# An antibody Fv at an arginine-centred site on a hydrogenase expression/formation protein

An arginine projects from a loop of the target, a bacterial hydrogenase expression/formation protein, into the heavy-chain loops of an antibody Fv. Its side chain offers two kinds of surface: a charged tip for salt bridges and hydrogen bonds, and an aliphatic stem for packing. All structures and binding effects described here are computed rather than measured, and may be mistaken.

Target sequence: MFPELVQQLITTHHYPLLGESDVSEFINKHPYSVLFFCNDAKLFPETLDVAVILPELMSAFNGRIVPAIISRDDDMKVQRNYGFTTWPSLVFFKEGGYLGTISKVRDWDEYLDEIQTLIMSKPTTPPIKIALSQN

Starting Fv: VH: EVQLVQSGAEVKKPGSSVKVSCKASGYTFTYDFIHWVRQAPGQGLEWIGEINFESGIINYNQKFKDRATLTVDKSTSTAYMELSSLRSEDTAVYYCARNDLYISIYTVLDIWGQGTLVTVSS VL: DIQMTQSPSSVSASVGDRVTITCKASQGIGIMRAWYQQKPGKSPKLLIYAIDNLASGVPSRFSDSGSGTDFTLTISSLQPEDFATYFCQQTLFQPPTFGGGTKVEIK

The two are predicted to dock like this:
């Protein structure tokens, strides 16, 4: 289902695996949180790069941002709420409110700068998602 | 009302250990960090470390990492700081303090315990 | 570690005076700072954080101004209850570090 590097986040780092019905409780439970959207790593190979760096990013913020993985089955359902069309994506929350999305891969310094900017901002409404499919 | 209530004053011999408790009341602080800060008589404030109630994540000041142990008991909403190999220069008031992440993700200490005097003398 | 240098170590002032306390950080901390008030025999109390955020119940006569390396706590009109020791703190880096304190005494 997930590649080994993504699976290690769940098994070794104990990150929660969330379905659509779990997301609201999770993001409201934690002052700061991030959801990792993997999609299919064969189609989006940068997913593996994000899987490797995510634990280090969490450590850089001293455990203040709580990560979770979105299930493959619910990825597209949950993604529609946040309006991104690119994978991998990290979606950040403050007090249950949307802060922003970081898609694809960044250099280390770029991640730190972008995440710091997001966590210092106020929650906003997610972008209006484009209905690319009536399917 | 949110409060942090600490255990009482202690007198210790050099080389021994002390364990100070800090009980949270008013709300459950499972997602907050509890910090420990000490103040020697007539001196400034010195940070010892922090612990998260929910995750148990601990960050120590490097100066104390070999002697300080931070723990939590989630069932009683109580944090503990143990300092071992005590010396006379460890004589200080030890405070616990809350970092409410809803106020700031950075270290802002909005509620402080009343302090626990630890005196180390032979 | 980030050194926080606070001055003066003490000041004598009268009720109604403007009191300023200066803090210098050994490197830039931006707005990521806080001020605490401590009365004798009591624990510190948060006054201000991130320049513009007064803690609950703190009167508007307390303010923070300055740069990310040199900044000042101002008490615009000193009141009898402001008679205390004040500490600056940088909130950005670990370990968080505090200034040495400034004792405000009434003449």
């Amino acid at each position: 289902m997930f590649p080994e590097l993504v699976q290690q986040l769940i098994t070794t780092h104990h990150y929660p695996l969330l379905g659509e019905s779990d997301v609201s409780e999770f993001i409201n439970k934690h002052p700061y949180s991030v959801l990792f959207f993997c999609n299919d790593a064969k189609l989006f190979p940068e997913t593996l790069d994000v899987a490797v760096i995510l634990p280090e990013l969490m450590s850089a913020f001293n455990g203040r941002i709580v990560p979770a993985i979105i299930s493959r089955d619910d990825d597209m359902k949950v993604q529609r709420n946040y309006g991104f069309t690119t994978w991998p994506s990290l979606v950040f929350f403050k007090e249950g409110g949307y802060l922003g999305t970081i898609s694809k891969v960044r250099d280390w310094d770029e991640y730190l700068d972008e995440i710091q900017t997001l966590i210092m901002s106020k929650p906003t409404t997610p972008p209006i998602k484009i209905a690319l499919s009536q399917n | 009302e949110v409060q942090l209530v600490q255990s009482g004053a202690e007198v210790k011999k050099p080389g021994s250990s002390v364990k100070v408790s800090c009980k949270a009341s008013g709300y459950t602080f499972t997602y907050d960090f509890i910090h420990w800060v000490r103040q020697a008589p007539g001196q400034g404030l010195e940070w010892i470390g922090e612990i998260n109630f929910e995750s148990g994540i601990i960050n120590y000041n490097q100066k104390f990492k070999d002697r300080a142990t931070l723990t939590v008991d989630k069932s009683t909403s109580t944090a503990y700081m143990e300092l071992s190999s005590l010396r006379s220069e460890d004589t200080a008031v030890y405070y616990c303090a809350r970092n409410d992440l809803y106020i700031s993700i950075y270290t802002v200490l909005d509620i402080w315990g009343q302090g626990t005097l630890v005196t180390v003398s032979s | 570690d980030i050194q926080m240098t606070q001055s003066p170590s003490s000041v004598s002032a009268s009720v109604g005076d403007r009191v300023t306390i200066t803090c210098k950080a050994s490197q830039g901390i931006g707005i990521m700072r806080a001020w605490y008030q401590q009365k004798p025999g009591k624990s510190p109390k948060l006054l201000i954080y991130a320049i513009d955020n007064l803690a609950s119940g703190v009167p508007s006569r307390f303010s923070d101004s300055g740069s990310g390396t040199d900044f000042t706590l101002t008490i615009s009109s000193l009141q009898p209850e402001d008679f205390a020791t004040y500490f600056c703190q940088q909130t950005l880096f670990q370990p968080p570090t505090f200034g040495g304190g400034t004792k405000v005494e009434i003449k």

Antibody residues are marked HC (heavy chain) or LC (light chain), and unmarked residues belong to the target. Numbering runs sequentially along each chain. The arginine, R64, starts with a salt bridge to HC E50 and hydrogen bonds to HC N99 and the backbone of HC I105. Each design is made from, and compared with, the parent sequence, meaning the best one so far.

## The surroundings of R64

The first design is HC F33→H + HC Y102→I. In CDR-H1, HC F33 lies against R64, while HC Y102 in CDR-H3 rests on P31 and E95. Predicted affinity falls. The variant cannot be placed reliably on the target, so lost aromatic packing is only a plausible cause, and either mutation could be responsible.

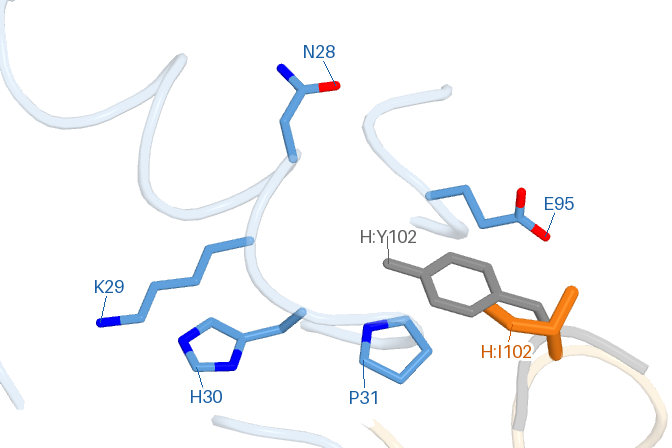
HC Y102→I beside target H30, P31 and E95, with the old side chain gray, the new one orange and target residues blue. Dashes in these pictures mark polar contacts in a single prediction; the text follows the consensus of the predictions, so the two can differ.

HC I105→V shortens a CDR-H3 side chain that contacts Y32, R64, I65 and I119. The modelled interaction gets weaker. Although the new contacts are uncertain, valine has one carbon fewer and probably fills this largely nonpolar patch less well.

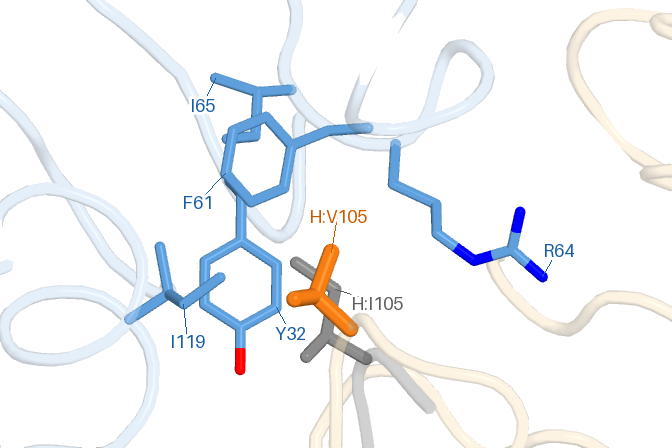
HC I105→V among target Y32, F61, R64, I65 and I119.

In HC L101→S + HC Y106→R, the original leucine touches P31 and R64, and the tyrosine touches M120. The pair is predicted to destabilize the complex greatly. No dependable structure emerges, but both mutations put polar groups where hydrophobic surface had been packing, a likely source of the loss.

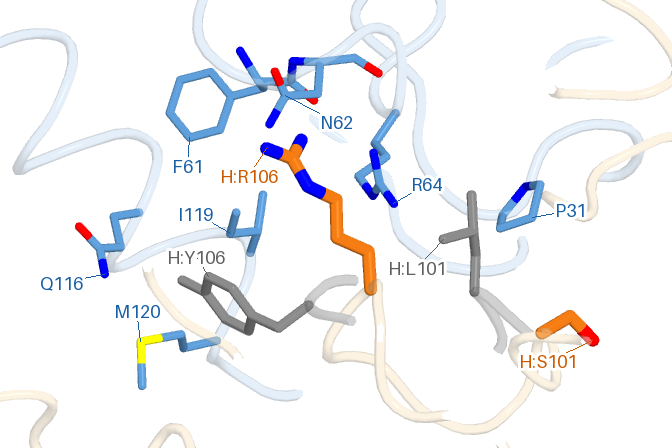
HC L101→S + HC Y106→R laid onto the parent's pose, near target P31, R64 and M120.

HC F33→Y + HC N99→E alters two partners of R64: the ring beside it and the asparagine hydrogen-bonded to it. Predicted affinity falls sharply, and the binding geometry is unresolved. Glutamate might seem a natural match for arginine, but HC E50 already supplies a countercharge, and a second acid could be costly to bury. The added tyrosine hydroxyl may also contribute.

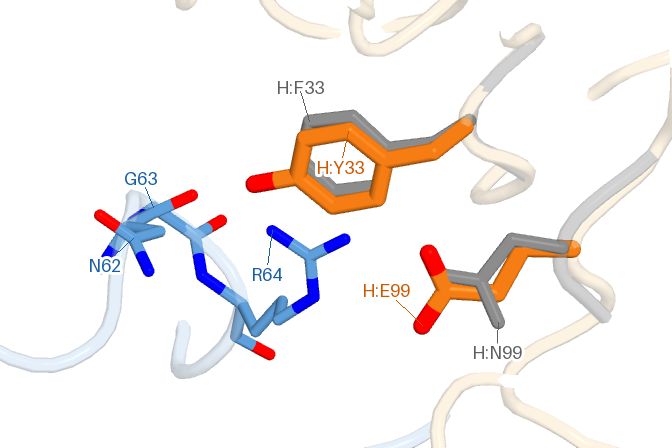
HC F33→Y + HC N99→E superimposed on the parent's pose, with target N62, G63 and R64.

## CDR-H3 and the patch between Y32 and I119

HC I105→F replaces the isoleucine that lies against Y32, R64, I65 and I119. The modelled interaction gets much stronger, and the mutation enters the parent sequence. Phenylalanine keeps those contacts and the backbone hydrogen bond to R64, and it also reaches F61. The order of valine, isoleucine and phenylalanine suggests a hydrophobic recess that the smaller side chains leave partly empty.

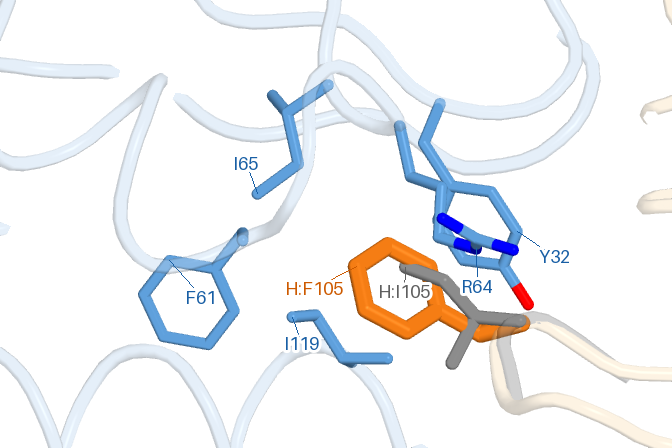
HC I105→F with target Y32, F61, R64, I65 and I119.

The next design, HC F105→I + HC Y106→R, exchanges that ring, seated against F61 and its neighbours, and a tyrosine that now only grazes Q116, I119 and M120. Predicted affinity falls steeply. There is no trustworthy pose to inspect. Giving up the phenylalanine probably explains much of the loss, and the new arginine's share is unknown.

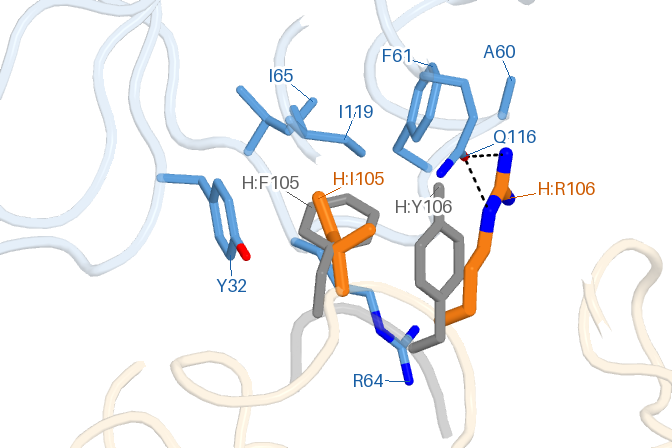
HC F105→I + HC Y106→R near target Y32, F61, R64, Q116 and I119.

## The edge at P31 and E95

HC Y31→S + HC Y102→R replaces two tyrosines. HC Y31 in CDR-H1 covers K29, H30 and P31 and hydrogen-bonds to the K29 backbone, while HC Y102 meets P31 and E95. Together the mutations are predicted to stabilize the complex, and both are carried forward. Serine retains only the P31 contact, whereas arginine preserves the packing on P31 and E95 and adds a salt bridge to E95. That charge pair is an attractive explanation, although neither mutation is tested alone.

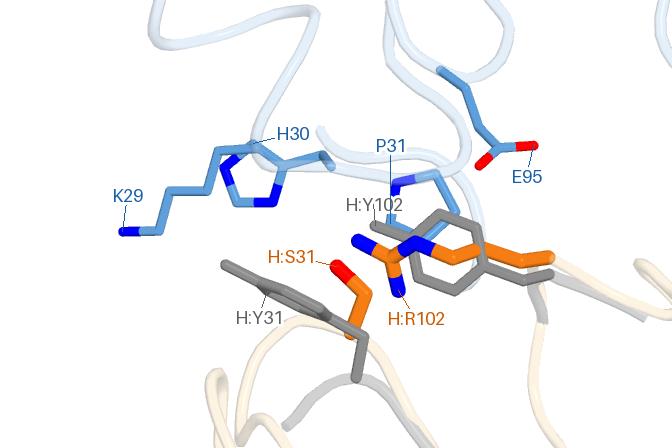
HC Y31→S + HC Y102→R with target K29, H30, P31 and E95.

## The M120 helix and the neighbouring loops

HC Y106→R + LC I31→N changes two residues at the margin. The tyrosine brushes Q116 and M120, and the CDR-L1 isoleucine just reaches M120. The modelled interaction gets weaker. HC R106 forms a hydrogen bond to Q116, and LC N31 stays in faint contact with M120. Hydrogen bonds also appear from HC T107 to R64 and from LC Q94 to N62, but the salt bridge between HC R102 and E95 disappears. The new bonds may fail to repay that loss, since polar groups must give up water to form them.

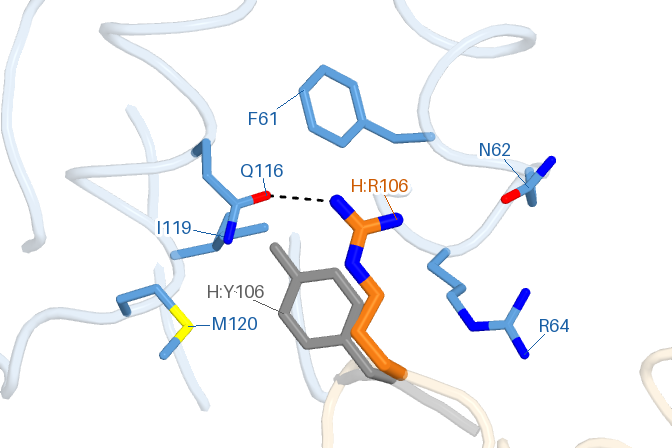
HC Y106→R near target Q116, I119 and M120.

HC F33→Y + HC R102→K makes two conservative exchanges, at the ring on R64 and at the arginine that packs against P31 and pairs with E95. Predicted affinity falls by a wide margin. Tyrosine still contacts R64 and gains a hydrogen bond to the N62 backbone, but lysine scarcely reaches E95, losing both the salt bridge and the P31 contact. Positive charge alone thus seems insufficient, and arginine's longer reach may matter. The tyrosine remains suspect too, as both designs containing it fare badly.

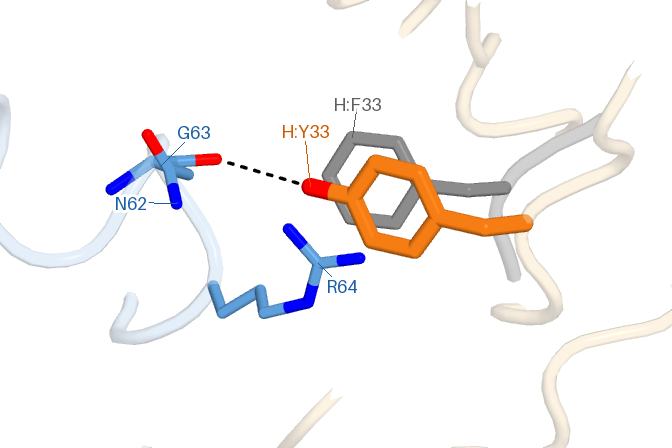
HC F33→Y beside target N62, G63 and R64.

HC Y106→L acts alone on the tyrosine that skims Q116 and M120. It is predicted to destabilize the complex severely. Leucine does pack against M120, so the contacts do not explain the result. The tyrosine might instead help to hold CDR-H3 in shape.

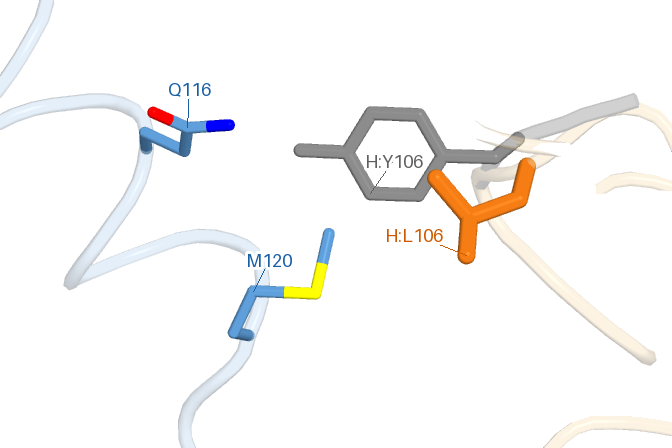
HC Y106→L with target Q116 and M120.

With HC L101→F + HC Y106→W, larger aromatic groups replace the leucine on P31 and R64 and the tyrosine at the fringe of Q116 and M120. The modelled interaction gets far weaker, and the Fv's placement becomes uncertain. Crowding at either position is a possible cause.

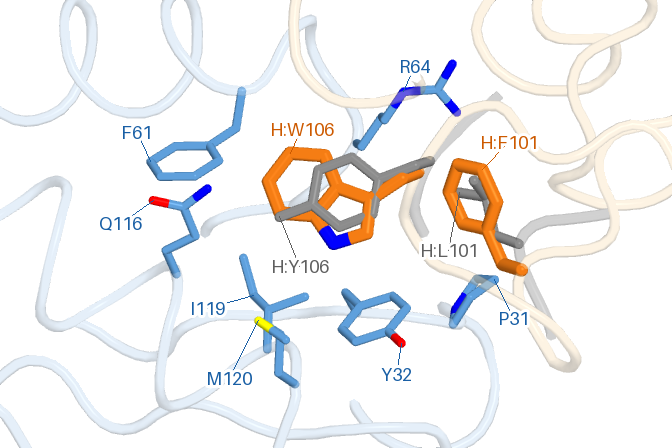
HC L101→F + HC Y106→W near target P31, R64, Q116 and M120.

HC R102→H + HC F105→Y changes the salt-bridge partner of E95 and the ring that contacts Y32, F61, R64, I65 and I119. A large fall in predicted affinity follows, with no reliable view of the new contacts. Histidine is short and mostly neutral, so it probably cannot sustain the salt bridge, and tyrosine may push a hydroxyl into nonpolar surroundings.

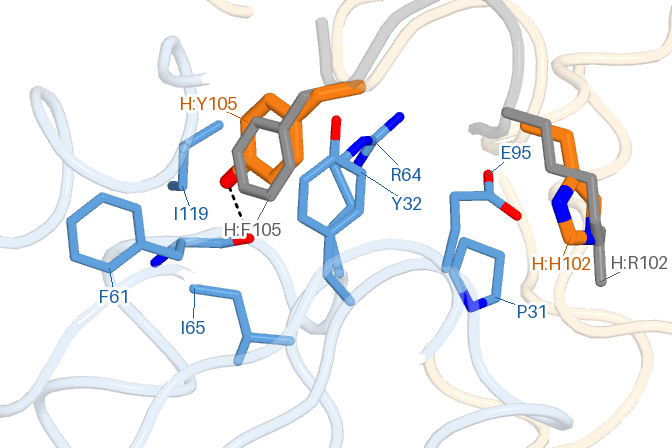
HC R102→H + HC F105→Y with target P31, Y32, F61, E95 and I119.

HC T107→P + LC M32→L involves a CDR-H3 threonine in slight contact with R64 and a CDR-L1 methionine resting on M120. Predicted affinity rises, and both mutations join the parent sequence. Proline remains at the edge of R64 and leucine lies against M120, while LC Q94 loses its packing on N62. These contacts offer no clear reason for the gain. Proline may stiffen the loop, or leucine may give up less flexibility than methionine on binding.

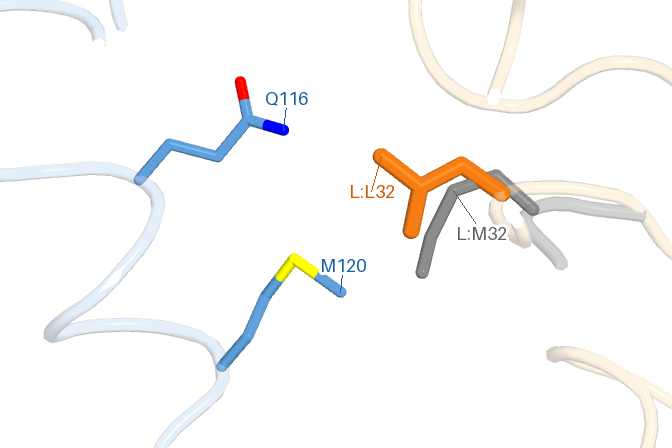
LC M32→L beside target Q116 and M120.

HC L101→P + HC R102→Y alters adjacent residues: the leucine spanning P31 and R64, and the arginine that touches P31 and pairs with E95. The design is predicted to destabilize the complex markedly. Proline keeps P31 but loses R64, and tyrosine touches P31 and E95 without a salt bridge. Both losses probably matter, and proline could also distort the backbone here.

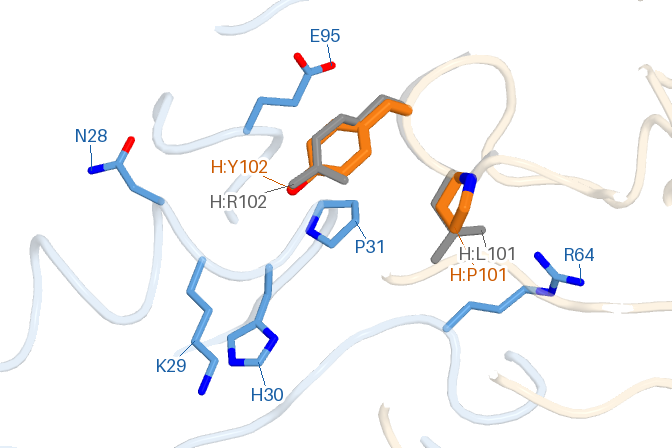
HC L101→P + HC R102→Y near target P31, R64 and E95.

## The interface as a whole

The best design carries HC Y31→S + HC Y102→R + HC I105→F + HC T107→P + LC M32→L. Its predicted affinity is far above that of the starting Fv, and its interface is modelled with confidence.

Final Fv: VH: EVQLVQSGAEVKKPGSSVKVSCKASGYTFTSDFIHWVRQAPGQGLEWIGEINFESGIINYNQKFKDRATLTVDKSTSTAYMELSSLRSEDTAVYYCARNDLRISFYPVLDIWGQGTLVTVSS VL: DIQMTQSPSSVSASVGDRVTITCKASQGIGILRAWYQQKPGKSPKLLIYAIDNLASGVPSRFSDSGSGTDFTLTISSLQPEDFATYFCQQTLFQPPTFGGGTKVEIK

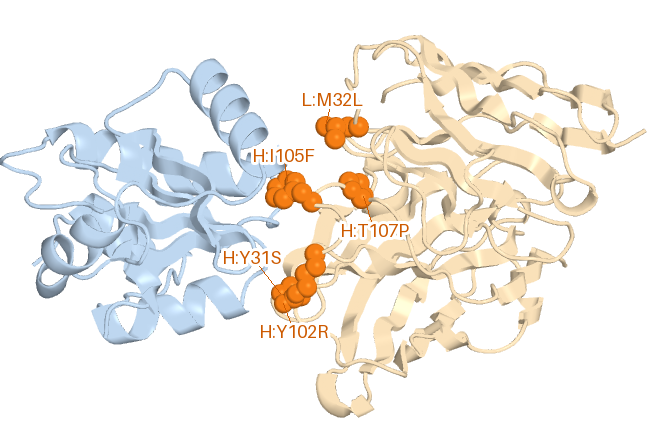
The whole final complex, with the target pale blue, the Fv pale orange and side chains that differ from the start as orange spheres.

The predictions favor a binder that encloses R64, with an acid at HC E50, a neutral hydrogen-bonding partner at HC N99, and nonpolar packing from HC F33 and HC L101. Alongside, HC I57 rests on G63 and HC N59 hydrogen-bonds to the N62 backbone. The clearest single gain comes from HC F105, whose nonpolar ring extends to F61. Evidence from paired mutations supports an arginine at HC 102 opposite E95, with a small serine at HC 31, and a proline at HC 107 with a leucine at LC 32. That leucine and LC I31 give M120 aliphatic neighbours.

The predictions argue against a smaller side chain at HC 105 and against replacing HC Y106, sparse as its contacts are. Less certainly, because these mutations come in pairs, they also disfavor a second acid beside R64, a more polar ring at HC 33 or HC 105, substitutes for HC L101, and any change that gives up the salt bridge to E95.